Designing a minibinder against a DUF4325 domain

The surface this binder covers on its target, a DUF4325 domain-containing protein from Chloroflexota, runs from a group of loops across short helical segments to a helix near the C-terminus. It mixes hydrophobic side chains with lysines and arginines. The binder has 70 residues and lays two helices against it.

Target sequence: MNRIQLAEQIGKYCVTVQDGQRVYAQIYPLLKAAQPVQLDFAGVQVVASPFLNVAVGRLLRDFDSETLNKLLKFENLAVGFKPILRRVIENAKRYYADPKYREAVEAVITKREEDFDAD

Starting binder: MKKRKFSEEEIEVLRELVEILRDQIIEFREIFKKYRSSGDPDLPEKLFEHYEMFRFTYQQLKSILESEEQ

Predicted complex (target, then binder):
């Protein structure tokens, strides 16, 4: 059983992209090898979307939601943060499963950058 | 004179991105409010850079959307 104790590895705040990358890098090879993983939030006081987008949302690039539901479990996540997790997963599913949506997102980002830099 | 030219599909995506960013900004503000009195400097510092980037991006995209919808 691969239990990841986030408070011990990250601390009481799971909120940054950088910390999300550490967790993603740790669990991705385990999931690729079809090994179950538990993310244990005991002792974590705050969870925010920048962390979850990278640690969990990015997994939907390479794993479908059925596989992740089977292999990846969330333990001791405070009820107030569950809506954030749900939103992260829903957004990631659309982004990675819908090439037309993904292309439009990237076009909007590109046109915004061109306008910003044109000055 | 330069005009921003977005397709109808791109305008719909822009609306969605503005709403997503708005929700993230609200999330950050609730976190700051809830834990402001804790006296823990690590929480505000860790989140502040992300918050400022999202707030700036939200303002840019929202301004573009308002211009396109008028």
């Amino acid at each position: 059983m691969n239990r990841i104790q986030l408070a011990e590895q990250i601390g009481k705040y799971c909120v940054t992209v950088q910390d999300g990358q550490r967790v993603y890098a740790q669990i991705y090879p385990l999931l690729k090898a079809a090994q179950p993983v538990q993310l244990d939030f005991a002792g974590v006081q705050v969870v925010a979307s920048p962390f979850l987008n990278v640690a969990v949302g990015r997994l939907l690039r390479d794993f479908d939601s059925e596989t992740l539901n089977k292999l990846l479990k969330f333990e001791n996540l405070a009820v107030g943060f569950k809506p954030i997790l749900r939103r992260v997963i829903e957004n990631a599913k659309r982004y990675y499963a819908d090439p037309k949506y993904r292309e439009a997102v990237e076009a909007v980002i590109t046109k915004r950058e061109e306008d910003f830099d044109a000055d | 004179m330069k005009k921003r030219k977005f397709s109808e599909e791109e305008i719909e995506v822009l609306r969605e991105l503005v709403e997503i960013l708005r929700d993230q900004i609200i999330e950050f503000r609730e976190i700051f409010k809830k834990y402001r009195s804790s006296g823990d400097p690590d929480l505000p510092e860790k989140l502040f850079e992300h918050y400022e980037m999202f707030r700036f991006t939200y303002q840019q995209l929202k301004s573009i959307l308002e211009s396109e919808e008028q």

All structures and binding effects described here come from computer models, and none has been measured in an experiment. Mutations are always in the binder, and the residues they contact belong to the target. Each variant is built from, and compared with, the current lead, initially the starting binder.

The first variant is E16D/V18I/L61Y. In helix 1, E16 forms a salt bridge with target R94 and V18 has no steady contact; in helix 2, L61 rests on target R112. Predicted affinity rises, and this becomes the current lead. D16 keeps the bridge and adds a hydrogen bond to Y101, while Y61 reaches V108 and hydrogen-bonds to R112. Either could explain the gain, whereas I18 stays off the interface.

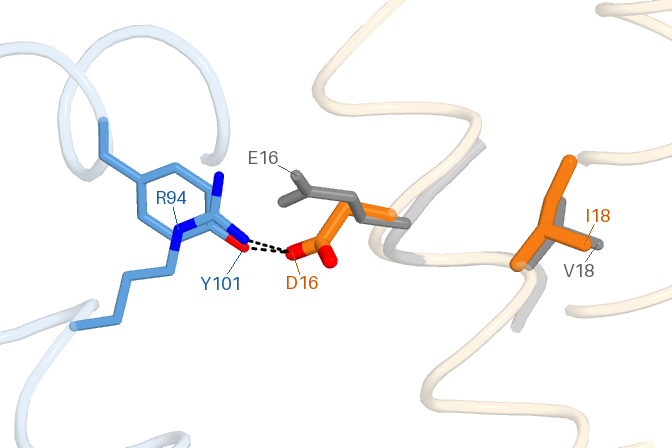
E16D and V18I near target R94 and Y101, with old side chains in gray, new ones in orange and target residues in blue. These views use one predicted model apiece and draw its polar contacts as dashes; the description keeps to bonds found in a majority of the models.

I31L/Y35F alters helix 1, where I31 lies against target V46 and A48 and Y35 grazes target Y13. The pair is predicted to be neutral and is not kept. L31 retains V46, and F35 has no lasting contact. The exact hydrophobic shape at 31 and the hydroxyl at 35 appear to matter little.

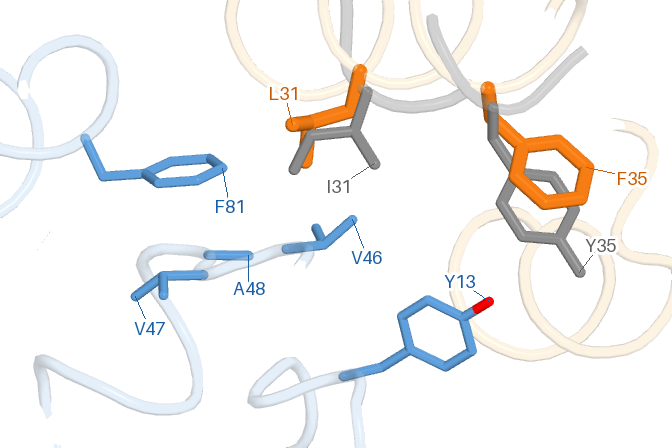
I31L and Y35F with target Y13, V46 and A48.

In Q24Y/F56K, the old Q24 only brushes target S49 and N53, while F56 in helix 2 sits against target F116. The variant is expected to be a stronger binder and becomes the current lead. Y24 packs against S49 and hydrogen-bonds to N53, and K56 leaves the interface. The larger ring at 24 probably supplies the benefit, with binder I64 now covering F116.

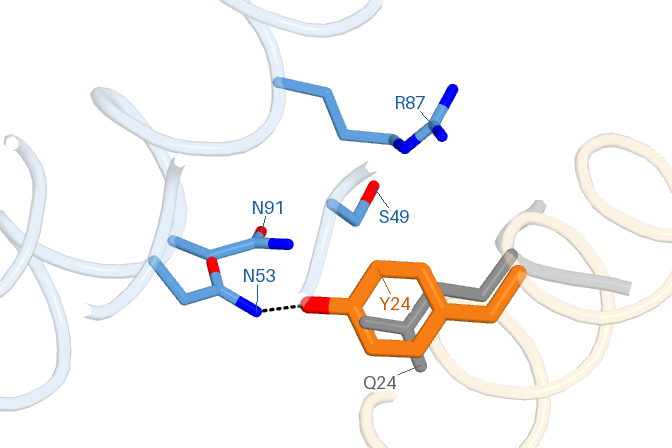
Q24Y beside target S49 and N53.

T57W/Q60H changes two helix 2 residues that touch target R112; Q60 also hydrogen-bonds to it and contacts F116. Predicted affinity falls sharply. Both new rings barely reach R112. Tryptophan may be too bulky to let the arginine settle, and histidine does not reproduce the glutamine's hydrogen bond.

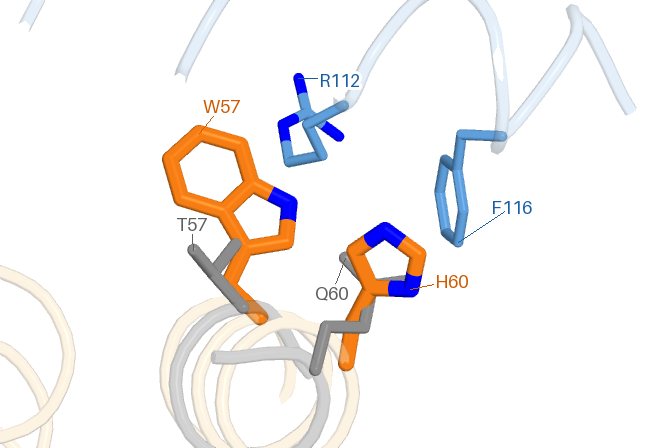
T57W and Q60H with target R112 and F116.

Next comes F6L/E27T. F6, in the N-terminal loop, covers target V108 and K111. E27, in helix 1, hydrogen-bonds to the backbone and side chain of target S49, touches I84 and pairs with R87. The combination is predicted to be deleterious. L6 keeps only K111, and T27 merely grazes A48, probably being too short to replace the glutamate's polar network.

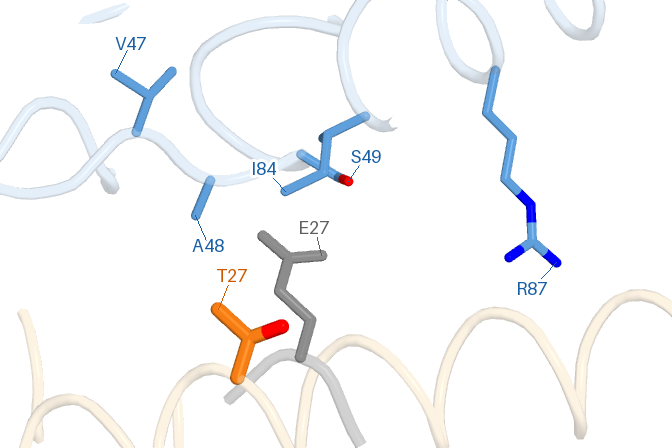
E27T with target A48, S49, I84 and R87.

K5I/K34S/Y35K replaces two lysines that hardly touch target K111 and Q45, respectively, and a tyrosine that in this lead hydrogen-bonds to the Q45 backbone and contacts V46. The expected result is a weaker binder. I5 and S34 offer little or no contact, and K35 rests on target Y13. Since phenylalanine was tolerated at 35, losing the ring is a plausible cause.

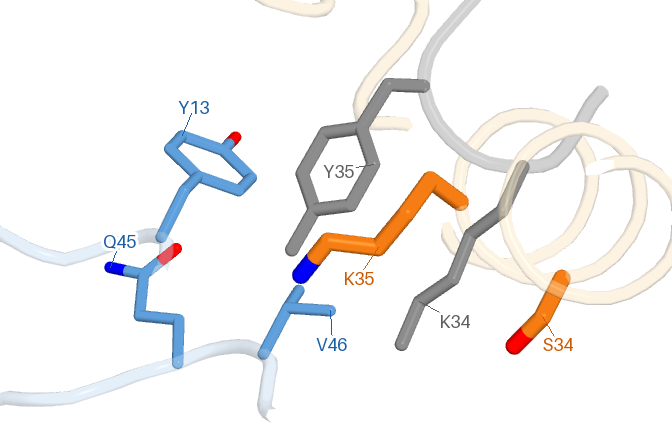
K34S and Y35K near target Y13, Q45 and V46.

V13I/F28E involves two hydrophobic contacts of helix 1: V13 sits among target Y101, A104, V105 and V108, and F28 lies on target P50. Predicted affinity drops steeply. The model finds no reliable binding arrangement, so the new contacts are unknown. Crowding at 13 or a charge against the proline could be responsible.

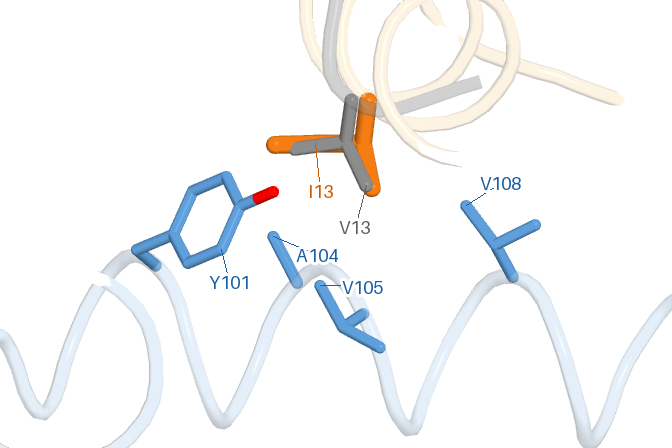
V13I with target Y101, A104, V105 and V108.

E9L/V13A changes the same valine along with E9, which touches target A104 one turn away. This pair is predicted to be beneficial and enters the current lead. L9 spreads across K100, Y101 and A104, while A13 keeps three of the valine's partners and binder L14 picks up V108. Leucine likely suits this largely nonpolar patch, and alanine may let the helices sit closer.

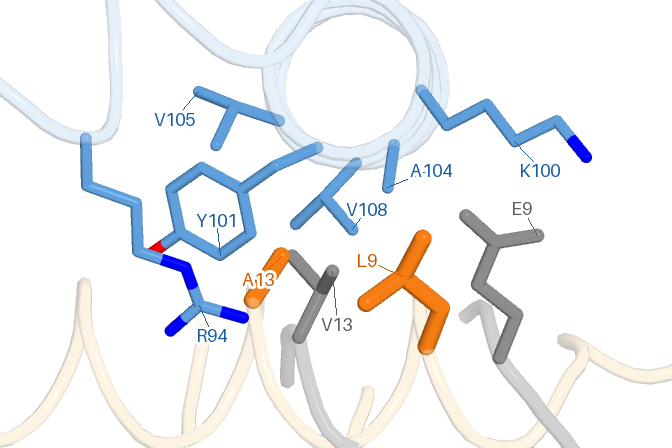
E9L and V13A against target K100, Y101, A104 and V105.

D40E/L47Q/I64G spans the connecting loop and helix 2. D40 pairs with target K12 and hydrogen-bonds to Y13, L47 touches target V15, and I64 covers target K111, R112 and F116. The variant is expected to be a much weaker binder. E40 nearly loses its partners, Q47 stays on V15, and G64 has no steady contact. Glycine removes packing and tends to destabilize helices, making it a strong suspect, though the polar Q47 may also contribute.

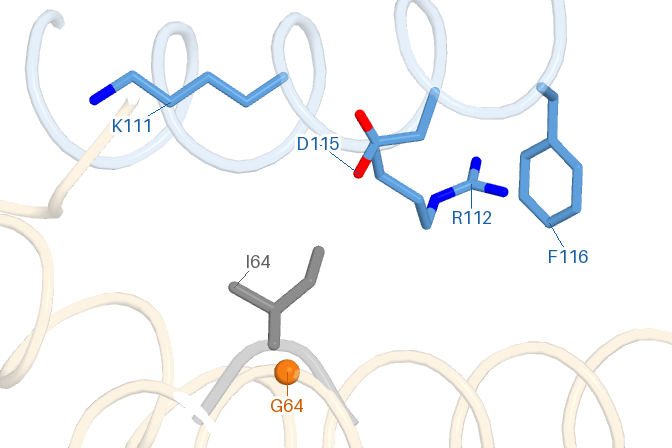
I64G with target K111, R112 and F116.

In H50M/Q60S, the old H50 of helix 2 touches target T16 and hydrogen-bonds to Q18 and the V17 backbone, while Q60 engages target R112 and F116. Predicted affinity falls. M50 contacts T16 and P50 but makes neither hydrogen bond, and S60 holds R112 but misses F116. The lost polar bonds and the shorter reach could both count.

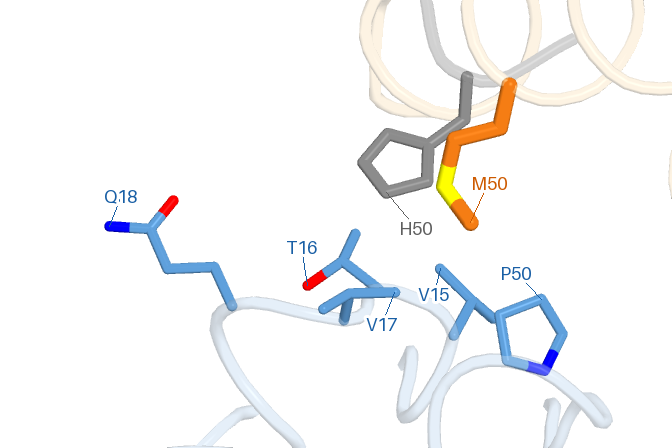
H50M among target T16, V17, Q18 and P50.

F28Y/T57A/Q60D revisits F28, which contacts target V15 and P50, and the two residues beside target R112, with Q60 also on F116. The changes are predicted to be beneficial, and all three join the current lead. Y28 keeps P50 and adds a hydrogen bond to the V15 backbone. D60 forms a salt bridge with R112 while retaining F116, and A57 recedes. Both new polar contacts are plausible gains, but their shares cannot be separated.

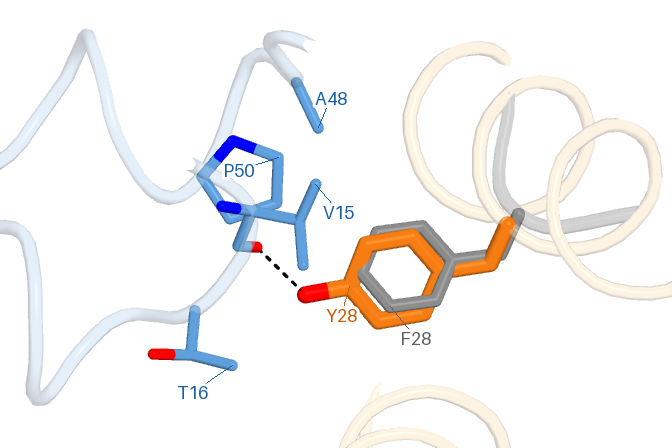
F28Y with target V15 and P50.

Y28R/L43Q replaces that tyrosine and a loop leucine resting on target Y13. A weaker binder is expected. R28 only skims V15 and A48, and Q43 loses Y13. Together with the glutamate result, this suggests that 28 needs a ring on P50, although both charged replacements came with another mutation.

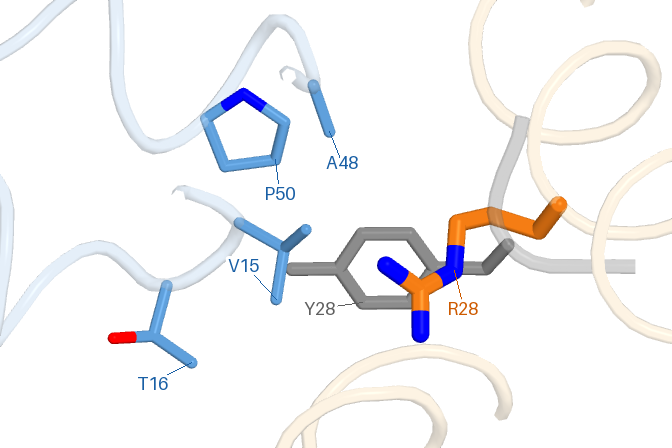
Y28R near target V15, A48 and P50.

E27S/S63L changes the glutamate bonded to target S49 and a helix 2 serine at the edge of target F116. The pair is predicted to be deleterious. L63 gains contact with F116, but S27 loses the S49 hydrogen bonds. As with threonine, a short hydroxyl side chain seems unable to stand in for glutamate.

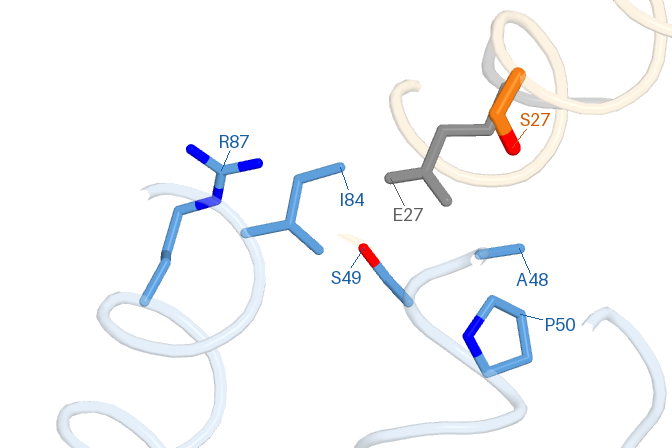
E27S with target A48 and S49.

In E10Q/F32I, both in helix 1, E10 touches target A104 and A107, and F32 has no steady partner. Predicted affinity is about unchanged, so the current lead stands. Q10 keeps A104, and I32 remains off the interface. The charge at 10 appears dispensable.

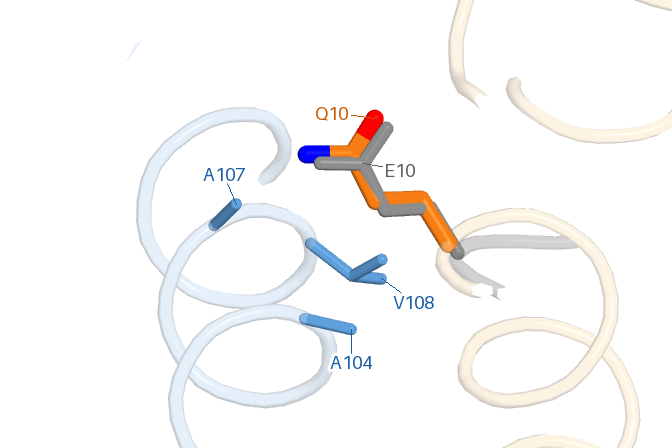
E10Q beside target A104 and A107.

E52R/S63A alters helix 2, where E52 has no lasting target contact and S63 grazes target F116. The effect is predicted to be neutral, and neither mutation is retained. The contacts stay as they were, which probably explains why even a charge reversal is tolerated.

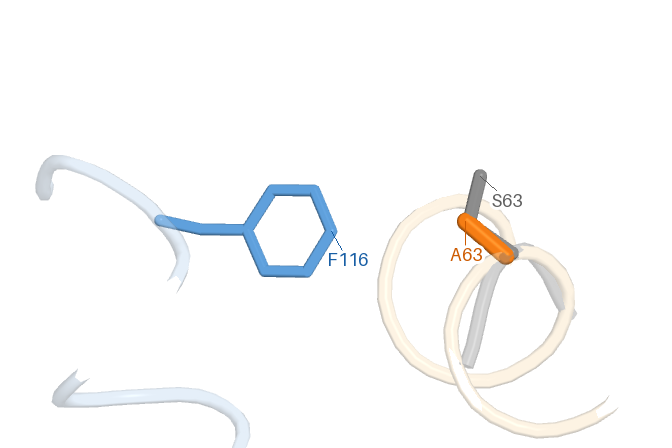
S63A next to target F116.

E12I/E27R/A57V replaces E12, paired with target R94, E27, bonded to target S49, and A57, just touching target R112. Predicted affinity falls a long way. I12 loses the salt bridge, R27 only brushes V47, F81 and I84, and V57 presses on R112. Arginine at 27 gives up the S49 bonds and brings positive charge near target R87, a likely penalty, though the other mutations may add to it.

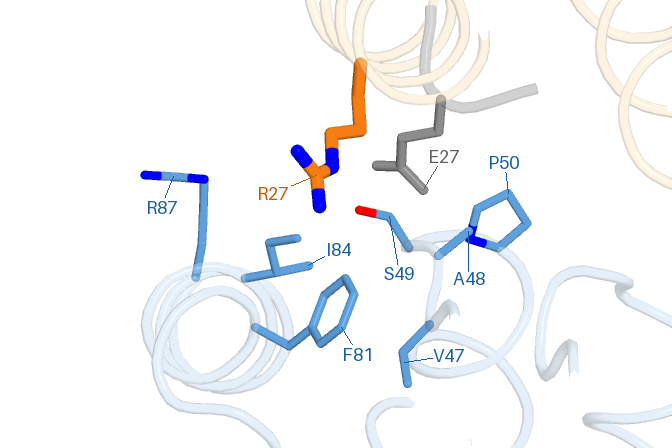
E27R with target V47, S49, F81, I84 and R87.

R4Y/E10Q/D40P combines changes to R4, which has no steady contact, E10, on target A104 and A107, and D40, bonded to target K12 and Y13. Predicted affinity holds about level, leaving the current lead in place. Y4 reaches K111, Q10 keeps A104, and P40 loses both partners. Unless Y4 compensates, D40 matters less than its contacts suggest, which points toward 47 or 64 for the earlier large loss.

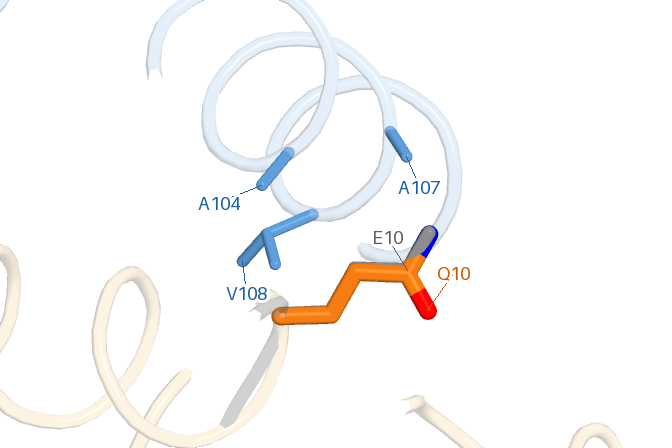
E10Q with target A104, A107 and V108.

In I31L/D42E/S63A, I31 contacts target V15 and V46, the loop residue D42 touches target Y13 and pairs with K12, and S63 borders target F116. This set is predicted to be neutral and is left behind. L31 keeps V46, E42 loses contact, and A63 still grazes F116. This salt bridge to K12 also seems expendable, perhaps because it is exposed to water.

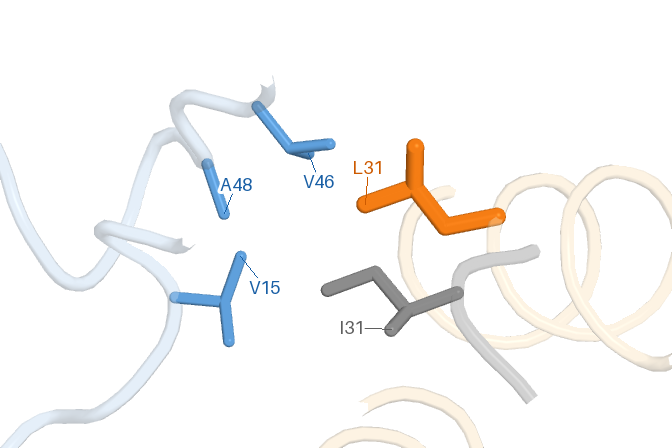
I31L with target V15, V46 and A48.

L9E/E10L swaps neighbors: L9 covers target K100, Y101 and A104, and E10 touches A104 and A107. The variant is expected to be a far weaker binder. E9 barely reaches K100 and A104, while L10 simply inherits the glutamate's contacts. This mirrors the gain that accompanied E9L and suggests that the leucine is useful specifically at 9, where it reaches Y101.

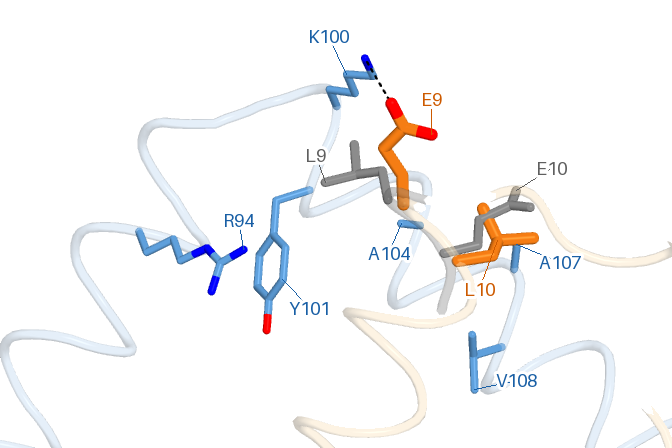
L9E and E10L against target K100, Y101, A104 and A107.

The best design is therefore the current lead, carrying E9L/V13A/E16D/V18I/Q24Y/F28Y/F56K/T57A/Q60D/L61Y. It is predicted to be a much stronger binder than the starting design, and its interface is modelled with confidence.

Final binder: MKKRKFSELEIEALRDLIEILRDYIIEYREIFKKYRSSGDPDLPEKLFEHYEMFRKAYQDYKSILESEEQ

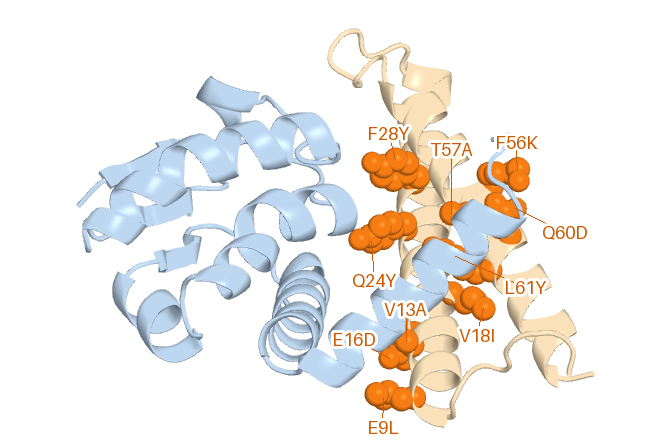
The final complex, with the target in pale blue, the binder in pale orange and the side chains that differ from the start as orange spheres.

Although mutations always came in groups, the predictions favor a consistent pattern. Along the target helix from Y101 to V108, they favor leucine at binder position 9 and a small residue at 13, with acids at 12 and 16 facing target R94. Around target S49 and P50, they favor glutamate at binder 27, whose every replacement accompanied a predicted loss, flanked by tyrosines at 24 and 28. Toward the target's loops, they favor keeping binder H50 for its hydrogen bonds, a ring at 35 and hydrophobic residues at 43 and 47. Around target R112 and F116, they favor alanine at binder 57, aspartate at 60, tyrosine at 61 and isoleucine at 64.

The predictions argue against bulk at binder 13 or 57, charge at 9 or 28, short or positive side chains at 27, and glycine at 64. Binder positions 32, 52 and 63, the charge at 10 and the individual salt bridges to target K12 appear to leave more freedom.